# Tuning an antibody against ribosomal protein uL23

The target is large ribosomal subunit protein uL23 from the Terrabacteria group, and the binder is an antibody Fv.

Target sequence: MEARDILKRPVITELSSEQMAEQKYTFEVDTRANKTEVKNAVETIFGVKVEKVNIMNYKGKKKRVGRYTGLTNKRRKAVVTLAEGEIELFEM

Starting binder: VH: EVQLVQSGGGLVQPGRSLRLSCTASGFTRPAKLISWVRQAPGKGLEWVGFIRNKAYGYTTEYAASVKGRFTISRDDSKSIAYLQMNSLKTEDTAVYYCTRTVRLEEYWGQGTLVTVSS VL: DVVMTQSPLSLPVTPGEPASISCRSSQSVVSSKGNDRLDWYLQKPGQSPQLLIYLASFLASGVPDRFSGSGSGTDFTLKISRVEAEDVGVYYCMQSVHDKTPTFGPGTKVDIK

In silico complex, binder last:
């Protein structure tokens, strides 16, 4: 699986924004991605060094519509801790 | 909650000056980069220039079409960026957008129309 | 300057069908860090532009999964898997890799047939 297939998008929340000051970045990733694949993808795409990766899985939530129940789509997120530096949109 | 509000546009004659302002609110961190982008009526986007933050010495870059005539500045204590436009030409007529880049996000103002006409 | 071109310049679409937009640069947009510094923007009618995709394929926060970007070097593609009415507007590619000014493509106007 190629690096660009691993990372989908950044996840920006109040918590994840605070964590960026601690060199921690949250990404939505492919549901099949493992820690090593996420580490390699982030290092390849952003040109940084990754200290560690924590994976979180989110199963679909039950959603009731009338008398029917279904699940929303499942998600995989990764919190990536950098050894140093920042991930930024624009190269200076 | 997060907003970029622009002001200062209008109708001016060729050769005159105008200053645009871009005020930020709701941001928890200073912008690393503030840019100005313009769009002539019915045309595409054109980059005008940008200003870097304090860590990069507030350095600026400009498109050749405006270099020497336009000056970008910022006041981080007030969360305001400025575009000073001198020696305006009719070809400077456009909607001017300010943008702020903050980590992994980019925000755009609502745009300000500048019309340069006799 | 890096010249950006887009194809097609006008793209009429039917909701529910896929759409594809090509962007080409006159020079490589690969930075010294090895990244494709190619971004995609959408300007909906009457609105400011918004970032959709950066680094060729990485979705901006809040952008729906139906959008995707691909390509490298000088040739890039934006795809919409199933067009929705809210996707109408003008799509621009932009490069930001060189010491020179960032440059936009001419835009691709996506409209409902």
């Amino acid at each position: 699986m190629e690096a660009r297939d691993i990372l989908k998008r950044p996840v920006i929340t109040e918590l994840s924004s605070e964590q960026m000051a601690e060199q921690k970045y949250t990404f939505e990733v492919d549901t099949r991605a493992n820690k090593t694949e996420v580490k390699n993808a982030v290092e390849t795409i952003f040109g940084v060094k990754v200290e560690k990766v924590n994976i979180m899985n989110y199963k679909g939530k039950k959603k009731r519509v009338g008398r029917y129940t279904g699940l929303t789509n499942k998600r995989r997120k990764a919190v990536v801790t950098l050894a140093e530096g920042e991930i930024e949109l624009f190269e200076m | 909650e997060v907003q970029l509000v622009q002001s200062g546009g209008g109708l001016v004659q060729p050769g005159r000056s105008l200053r645009l302002s871009c005020t930020a609110s709701g941001f928890t961190r200073p912008a690393k980069l503030i840019s100005w982008v313009r769009q002539a009526p019915g045309k595409g986007l054109e980059w005008v220039g940008f200003i870097r933050n304090k860590a990069y010495g507030y350095t600026t870059e400009y498109a050749a079409s405006v270099k020497g005539r336009f000056t970008i500045s910022r006041d981080d204590s007030k969360s305001i960026a400025y575009l000073q436009m001198n020696s305006l030409k009719t070809e400077d007529t456009a909607v001017y957008y300010c943008t702020r880049t903050v980590r992994l996000e980019e925000y755009w103002g609502q745009g300000t129309l500048v019309t340069v006409s006799s | 300057d890096v010249v950006m071109t887009q194809s097609p310049l006008s793209l009429p679409v039917t909701p529910g069908e896929p759409a594809s937009i090509s962007c080409r640069s006159s020079q490589s947009v690969v930075s010294s860090k090895g990244n494709d510094r190619l971004d995609w923007y959408l300007q909906k009618p009457g609105q400011s532009p918004q970032l959709l995709i950066y680094l060729a394929s990485f979705l901006a926060s809040g952008v729906p999964d139906r959008f995707s970007g691909s390509g490298s070097g000088t040739d890039f593609t934006l795809k919409i898997s199933r067009v929705e009415a809210e996707d109408v507007g003008v799509y621009y590619c932009m490069q930001s890799v060189h010491d020179k000014t960032p440059t936009f493509g001419p835009g691709t106007k996506v409209d409902i047939k």

Binder residues are marked HC (heavy chain) or LC (light chain), and numbering is sequential along each chain. Every structure and binding outcome here is a computer prediction, with nothing measured.

The site includes the target's stretch from Arg4 to Ile12, its helix residues Ile45 and Phe46, and its tail from Glu86 to Met92, which mixes acidic and hydrophobic side chains. In the starting model, CDR-L2 lies along the first stretch, while CDR-L1 and the HC loops meet the tail. Each mutant is compared with the parent sequence, meaning the best design so far.

Mutant 1. Introducing LC Y54A leaves predicted affinity about the same, so the parent sequence stays. The framework tyrosine rests against target Leu89. With alanine, the binder shifts and this position meets target Met92 instead. HC Leu104 picks up target Ile12 and Leu89, while HC Leu33 loses target Phe90, so gains and losses may cancel.

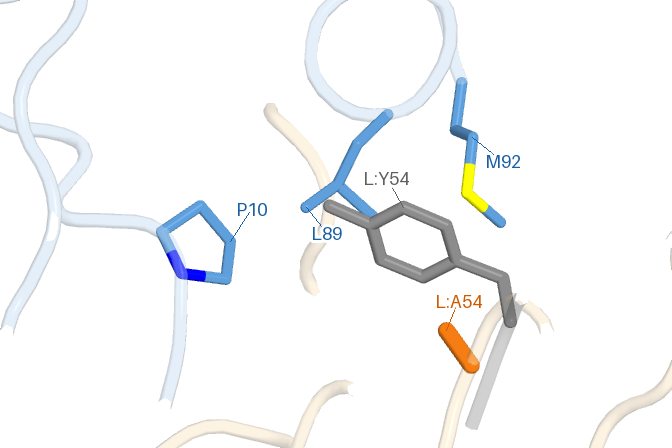
LC Y54A with target Pro10, Leu89 and Met92; in all close-ups the old side chain is gray, the new one orange and target residues blue. The close-ups each come from a single predicted structure, whose polar contacts are dashed; some don't hold up in repeat predictions, and the text doesn't count them.

Mutant 2. The LC F58E mutant is expected to bind far less tightly than the parent sequence and is dropped. In CDR-L2, the phenylalanine lies across target Leu7, Lys8, Arg9, Pro10, Phe27 and Phe46. With glutamate, the binder cannot be placed reliably. Despite the basic residues nearby, a carboxylate probably suits this largely nonpolar surface poorly.

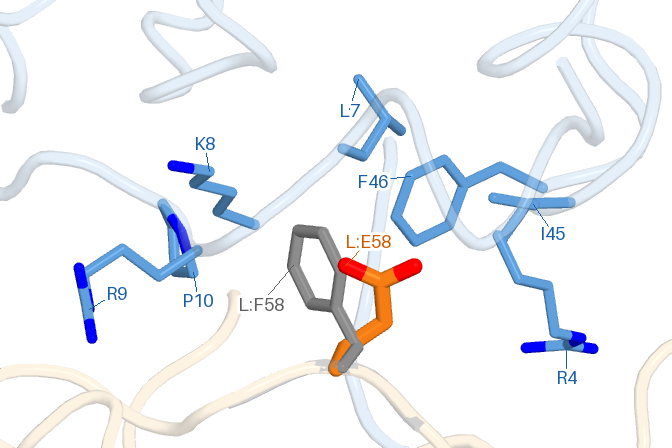
LC F58E laid onto the parent pose, with target residues including Leu7, Pro10 and Phe46.

Mutant 3. Put simply, HC L33F+F50W makes the modelled binder stick less tightly, and neither substitution is kept. HC Leu33 in CDR-H1 contacts target Phe90 and Met92, whereas HC Phe50 in CDR-H2 has no consistent target partner. The mutant's binding geometry is uncertain. Larger side chains may crowd the space around the target's tail, but their effects cannot be separated.

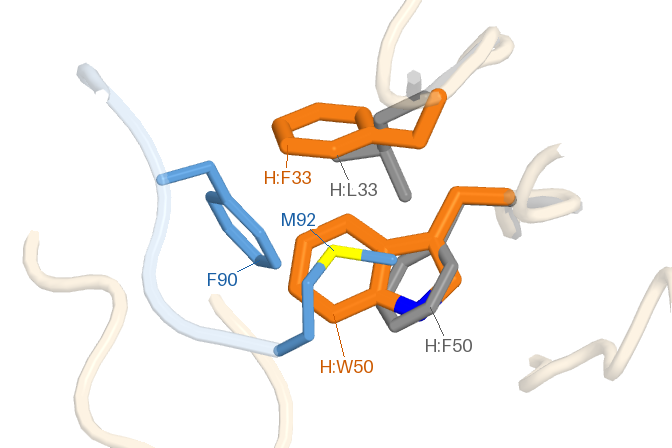
HC L33F+F50W laid onto the parent pose, with target Phe90 and Met92.

Mutant 4. With HC L104N, predicted binding goes down sharply, so leucine stays. This CDR-H3 residue nestles against target Pro10, Ile87 and Glu88, and the mutant yields no dependable complex. Asparagine is close to leucine in size, which suggests that the problem is a polar amide where nonpolar contact is needed.

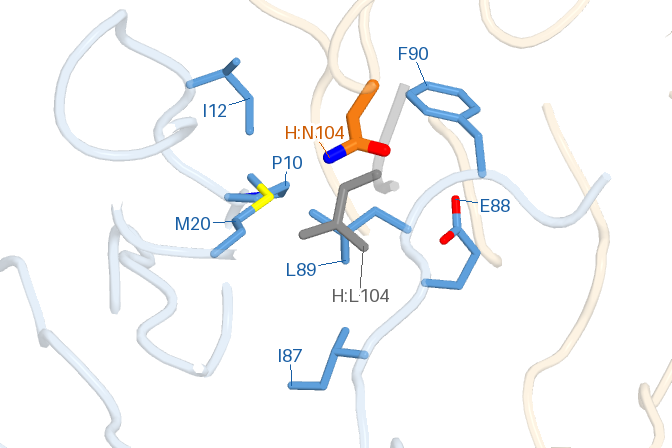
HC L104N with target residues including Pro10, Ile87 and Glu88.

Mutant 5. The expected effect of LC H98Q on affinity is negligible, and it is not carried forward. The CDR-L3 histidine has no stable contact with the target, while glutamine hydrogen-bonds to the backbone of target Met92. However, LC Arg37 loses its bond to the backbone of target Leu89, and HC Leu33 loses target Met92. A new hydrogen bond need not be a net gain.

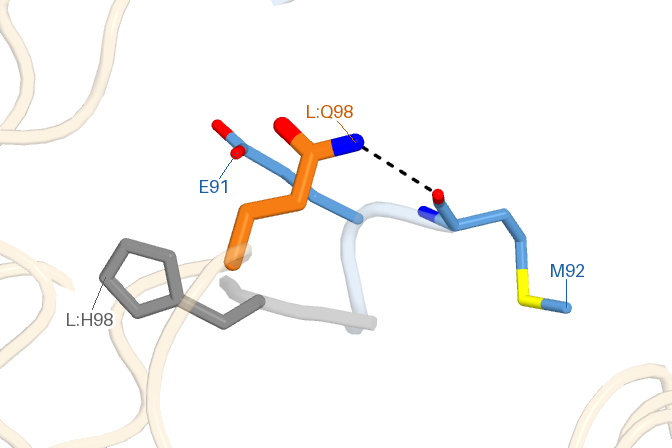
LC H98Q with target Glu91 and Met92.

Mutant 6. Introducing HC R52N greatly decreases predicted affinity, and the mutant is rejected. The CDR-H2 arginine lies against target Met92; with asparagine, the model finds no convincing arrangement. Arginine offers a long hydrocarbon stem as well as a charge, and asparagine may be too short to replace it.

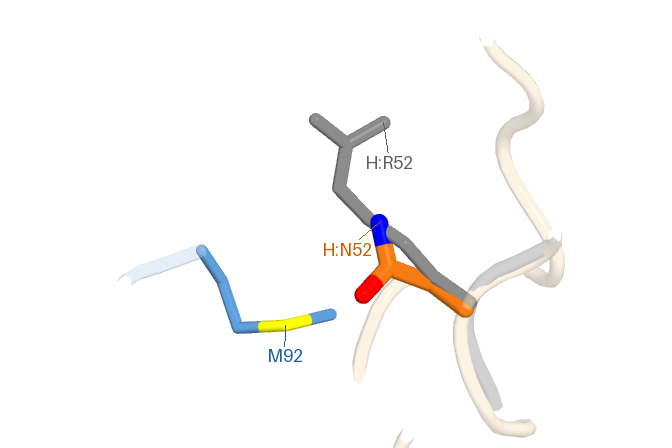
HC R52N laid onto the parent pose, with target Met92.

Mutant 7. The LC R37K mutant is predicted to bind about as well as the parent sequence, which is retained. The CDR-L1 arginine hydrogen-bonds to the backbone of target Leu89 and leans on target Glu91, whereas lysine only grazes Glu91. The binder shifts, giving up several tail contacts while HC Arg29 and HC Arg103 form salt bridges with target Glu14. These may offset the losses.

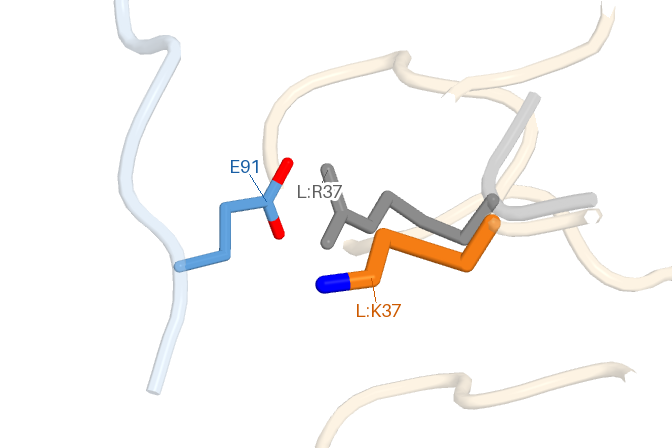
LC R37K with target Glu91, the parent binder laid onto the mutant's pose.

Mutant 8. With HC R103S + LC S61T, the modelled binder sticks much as before, and the pair is not adopted. HC Ser103 loses the arginine's contact with target Met20 but keeps the hydrogen bond to target Leu89, which joins two backbones and needs no particular side chain. LC Thr61 in CDR-L2 contacts target Ile12 as serine does, and LC His98 gains contact with target Glu91.

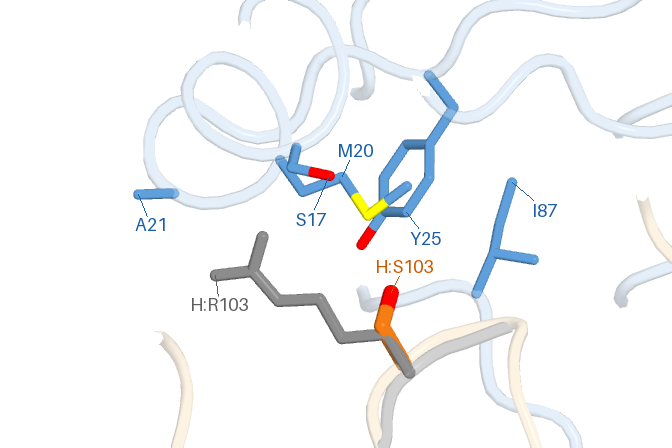
HC R103S with target residues including Met20, Tyr25 and Ile87.

Mutant 9. For LC F58A, computed binding falls steeply, so the parent sequence stands. Alanine removes the ring that covers target Leu7 through Pro10, Phe27 and Phe46, and no trustworthy pose remains. Because alanine adds no charge, lost hydrophobic bulk could explain both this result and the one with glutamate.

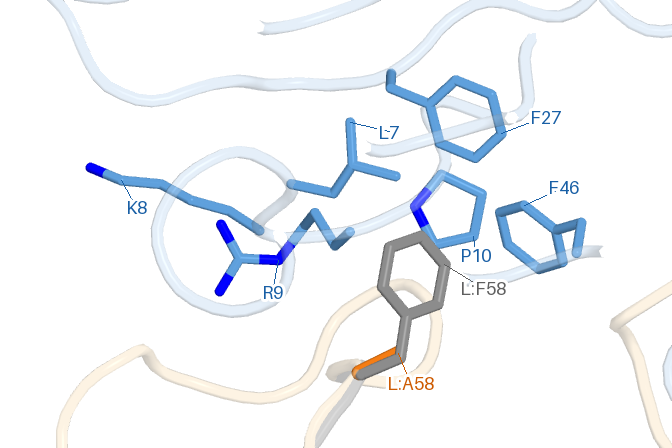
LC F58A laid onto the parent pose, with target Leu7 through Pro10, Phe27 and Phe46.

Mutant 10. The predicted effect of LC Y54F is strongly beneficial, and this mutant becomes the parent sequence. Phenylalanine keeps the tyrosine's contact with target Leu89 and adds target Pro10. Only a hydroxyl is removed, which plausibly lets the ring settle between nonpolar residues without burying a polar group. Alanine also removes the hydroxyl but sacrifices the ring, perhaps explaining why it brings no gain.

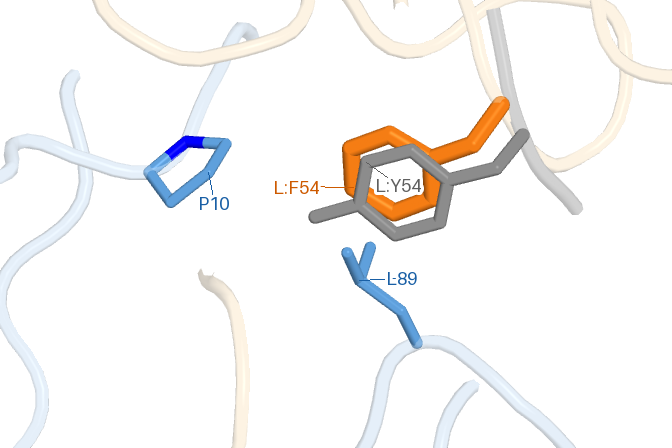
LC Y54F with target Pro10 and Leu89.

Mutant 11. Introducing LC K33R increases predicted affinity, and it joins LC Y54F in the parent sequence. The CDR-L1 lysine only brushes target Phe46 and Glu91. Arginine packs against both and against target Gly47, and forms a salt bridge with Glu91. Its broad, flat guanidinium group seems better able to span the helix end and the tail. LC Asn35 also gains a hydrogen bond to target Glu91, although HC Leu33 and LC Ser96 lose contacts with the tail.

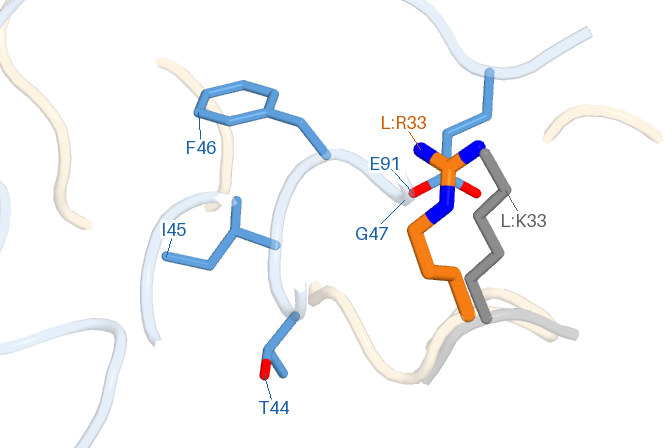
LC K33R with target Thr44 through Gly47 and Glu91.

Mutant 12. The HC R52K + LC F58I mutant is expected to bind more tightly than the parent sequence, and both substitutions are carried forward. HC Lys52 preserves the contact with target Met92. LC Phe58, which by now rests on target Arg4, Leu7 and Ile45, gives way to an isoleucine that skims target Leu7 through Pro10. LC Leu51 gains target Leu89, and LC Arg33 trades its salt bridge for a hydrogen bond to the backbone of target Ile45. These contacts do not clearly explain the gain, and neither substitution can be credited alone.

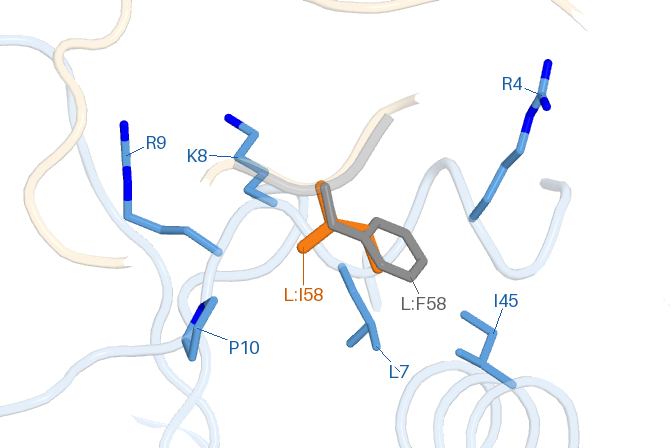
LC F58I with target Arg4, Leu7 through Pro10 and Ile45.

Mutant 13. LC I58S makes the modelled binder stick far less tightly, so isoleucine stays. Although it touches target Leu7 through Pro10 only lightly, replacing it with serine leaves the complex poorly defined. Taken with the glutamate and alanine results, this suggests that the position needs a sizeable hydrophobic side chain, though not necessarily a ring.

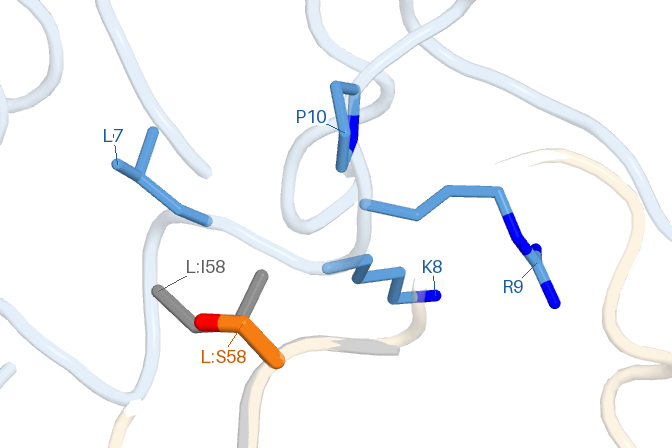
LC I58S laid onto the parent pose, with target Leu7 through Pro10.

Mutant 14. With HC E105V, predicted binding stays put, as does the parent sequence. Both glutamate and valine contact target Ile12 from CDR-H3, while LC Leu51 loses target Leu89 in the mutant. The negative charge appears to add little beside this nonpolar partner.

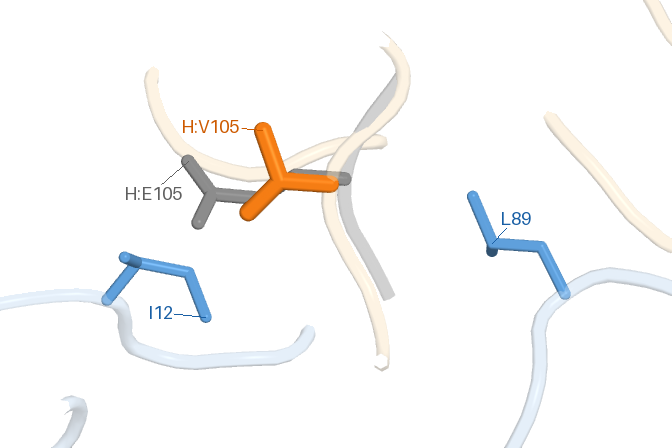
HC E105V with target Ile12 and Leu89.

Mutant 15. The computed effect of LC R33Y is severely detrimental, and arginine is kept. In the parent sequence, it hydrogen-bonds to the backbone of target Ile45 and Phe46 and lies against target Phe46, Gly47 and Glu91. Tyrosine gives no reliable docking. A rigid, neutral ring probably cannot replace a flexible, positive hydrogen-bond donor among backbone carbonyls and a glutamate.

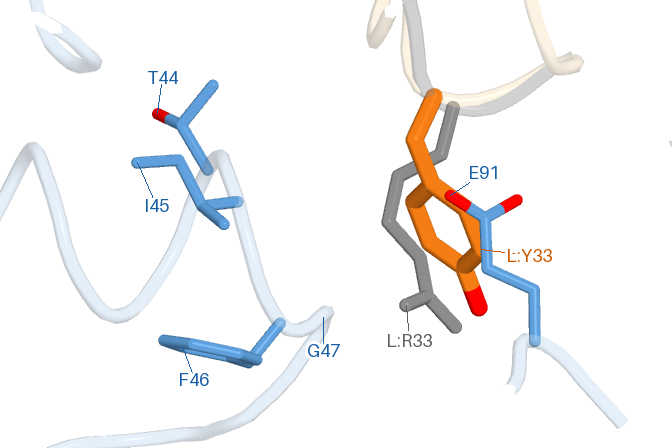
LC R33Y laid onto the parent pose, with target Thr44 through Gly47 and Glu91.

Mutant 16. Introducing LC S61E decreases predicted affinity, and the substitution is discarded. Serine now fits against target Pro10 and Ile12 and hydrogen-bonds to the latter's backbone. Glutamate keeps only the packing with Ile12. Contacts also change elsewhere: LC Arg33 regains its salt bridge with target Glu91, while HC Arg29 loses its own with target Glu86. A longer, charged side chain may fit this nonpolar spot badly.

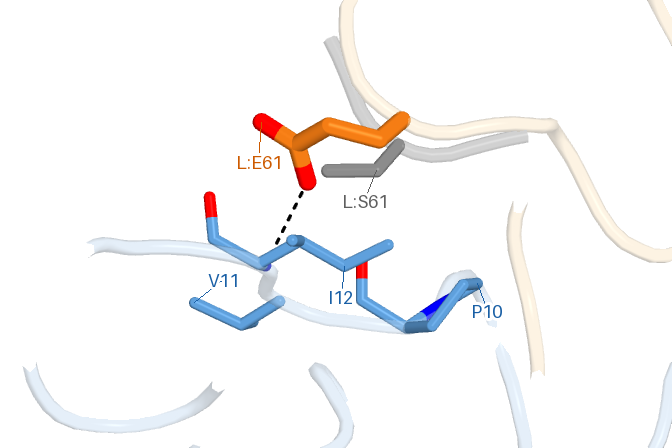
LC S61E with target Pro10, Val11 and Ile12.

Mutant 17. The LC S31P+L55P mutant is predicted to bind less tightly than the parent sequence and is set aside. LC Pro31 loses the serine's hydrogen bond to target Glu91, although LC Pro55 meets target Ile45 and Phe46 more fully than leucine does. Among other rearrangements, the backbone bond between HC Arg103 and target Leu89 disappears. Proline restricts backbone shape, so either substitution might disturb its loop.

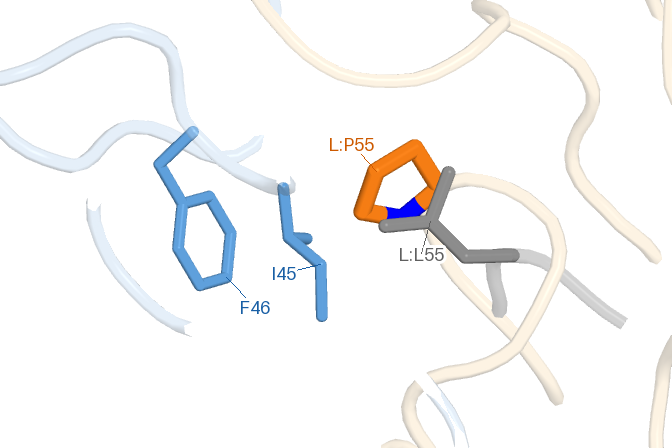
LC L55P with target Ile45 and Phe46.

Mutant 18. Put simply, LC S61A leaves the modelled binder sticking about as before, and serine is retained. Alanine still fits against target Pro10 and Ile12 but loses the hydrogen bond, while LC Ile58 gains firmer contact with target Leu7. Since threonine is also tolerated in a paired mutant and glutamate is not, a compact, neutral side chain seems to matter more than the bond.

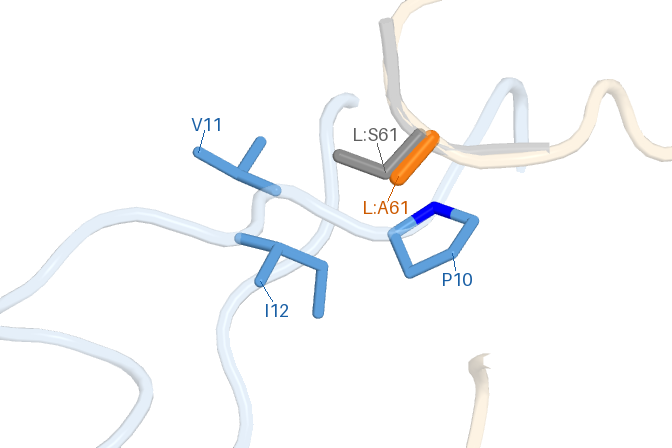
LC S61A with target Pro10, Val11 and Ile12.

The best design is mutant 12, which carries HC R52K + LC K33R + LC Y54F + LC F58I. It is predicted to bind far more tightly than the starting binder, and its interface is modelled with confidence.

Final binder: VH: EVQLVQSGGGLVQPGRSLRLSCTASGFTRPAKLISWVRQAPGKGLEWVGFIKNKAYGYTTEYAASVKGRFTISRDDSKSIAYLQMNSLKTEDTAVYYCTRTVRLEEYWGQGTLVTVSS VL: DVVMTQSPLSLPVTPGEPASISCRSSQSVVSSRGNDRLDWYLQKPGQSPQLLIFLASILASGVPDRFSGSGSGTDFTLKISRVEAEDVGVYYCMQSVHDKTPTFGPGTKVDIK

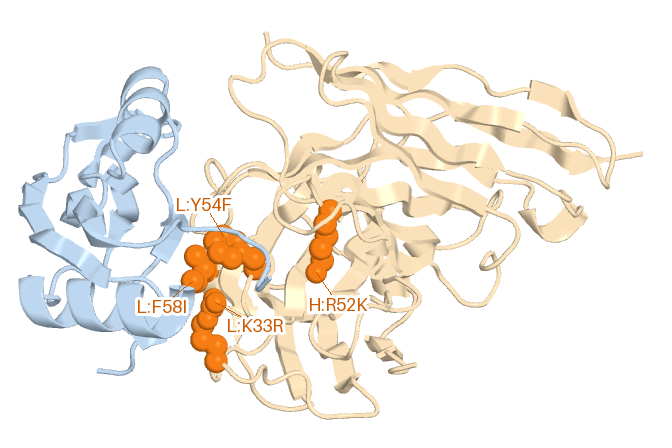
The whole final complex, with the target pale blue, the binder pale orange and side chains that differ from the start as orange spheres.

Against this target, the predictions favor hydrophobic cover for the surface around target Pro10, Phe46 and Leu89. That means phenylalanine rather than tyrosine at LC 54, leucine at HC 104, and a substantial nonpolar residue such as isoleucine or phenylalanine at LC 58. They also favor arginine at LC 33, reaching the target's helix end and Glu91, and a long side chain such as lysine or arginine at HC 52, beside target Met92. LC 61 is best kept small and neutral, while HC 105 accepts glutamate or valine.

Around this core, the final model keeps backbone bonds from HC Arg103 to target Leu89 and from LC Leu59 to target Lys8. Basic CDR-H1 residues pair with target Glu86 and Glu88, and LC aspartates with target Arg4 and Arg9, though no mutant tests these salt bridges directly. The predictions argue against small or charged replacements at LC 58, asparagine at HC 52 or HC 104, tyrosine at LC 33 and glutamate at LC 61. They also disfavor, as pairs, larger aromatics at HC 33 and 50 and prolines at LC 31 and 55.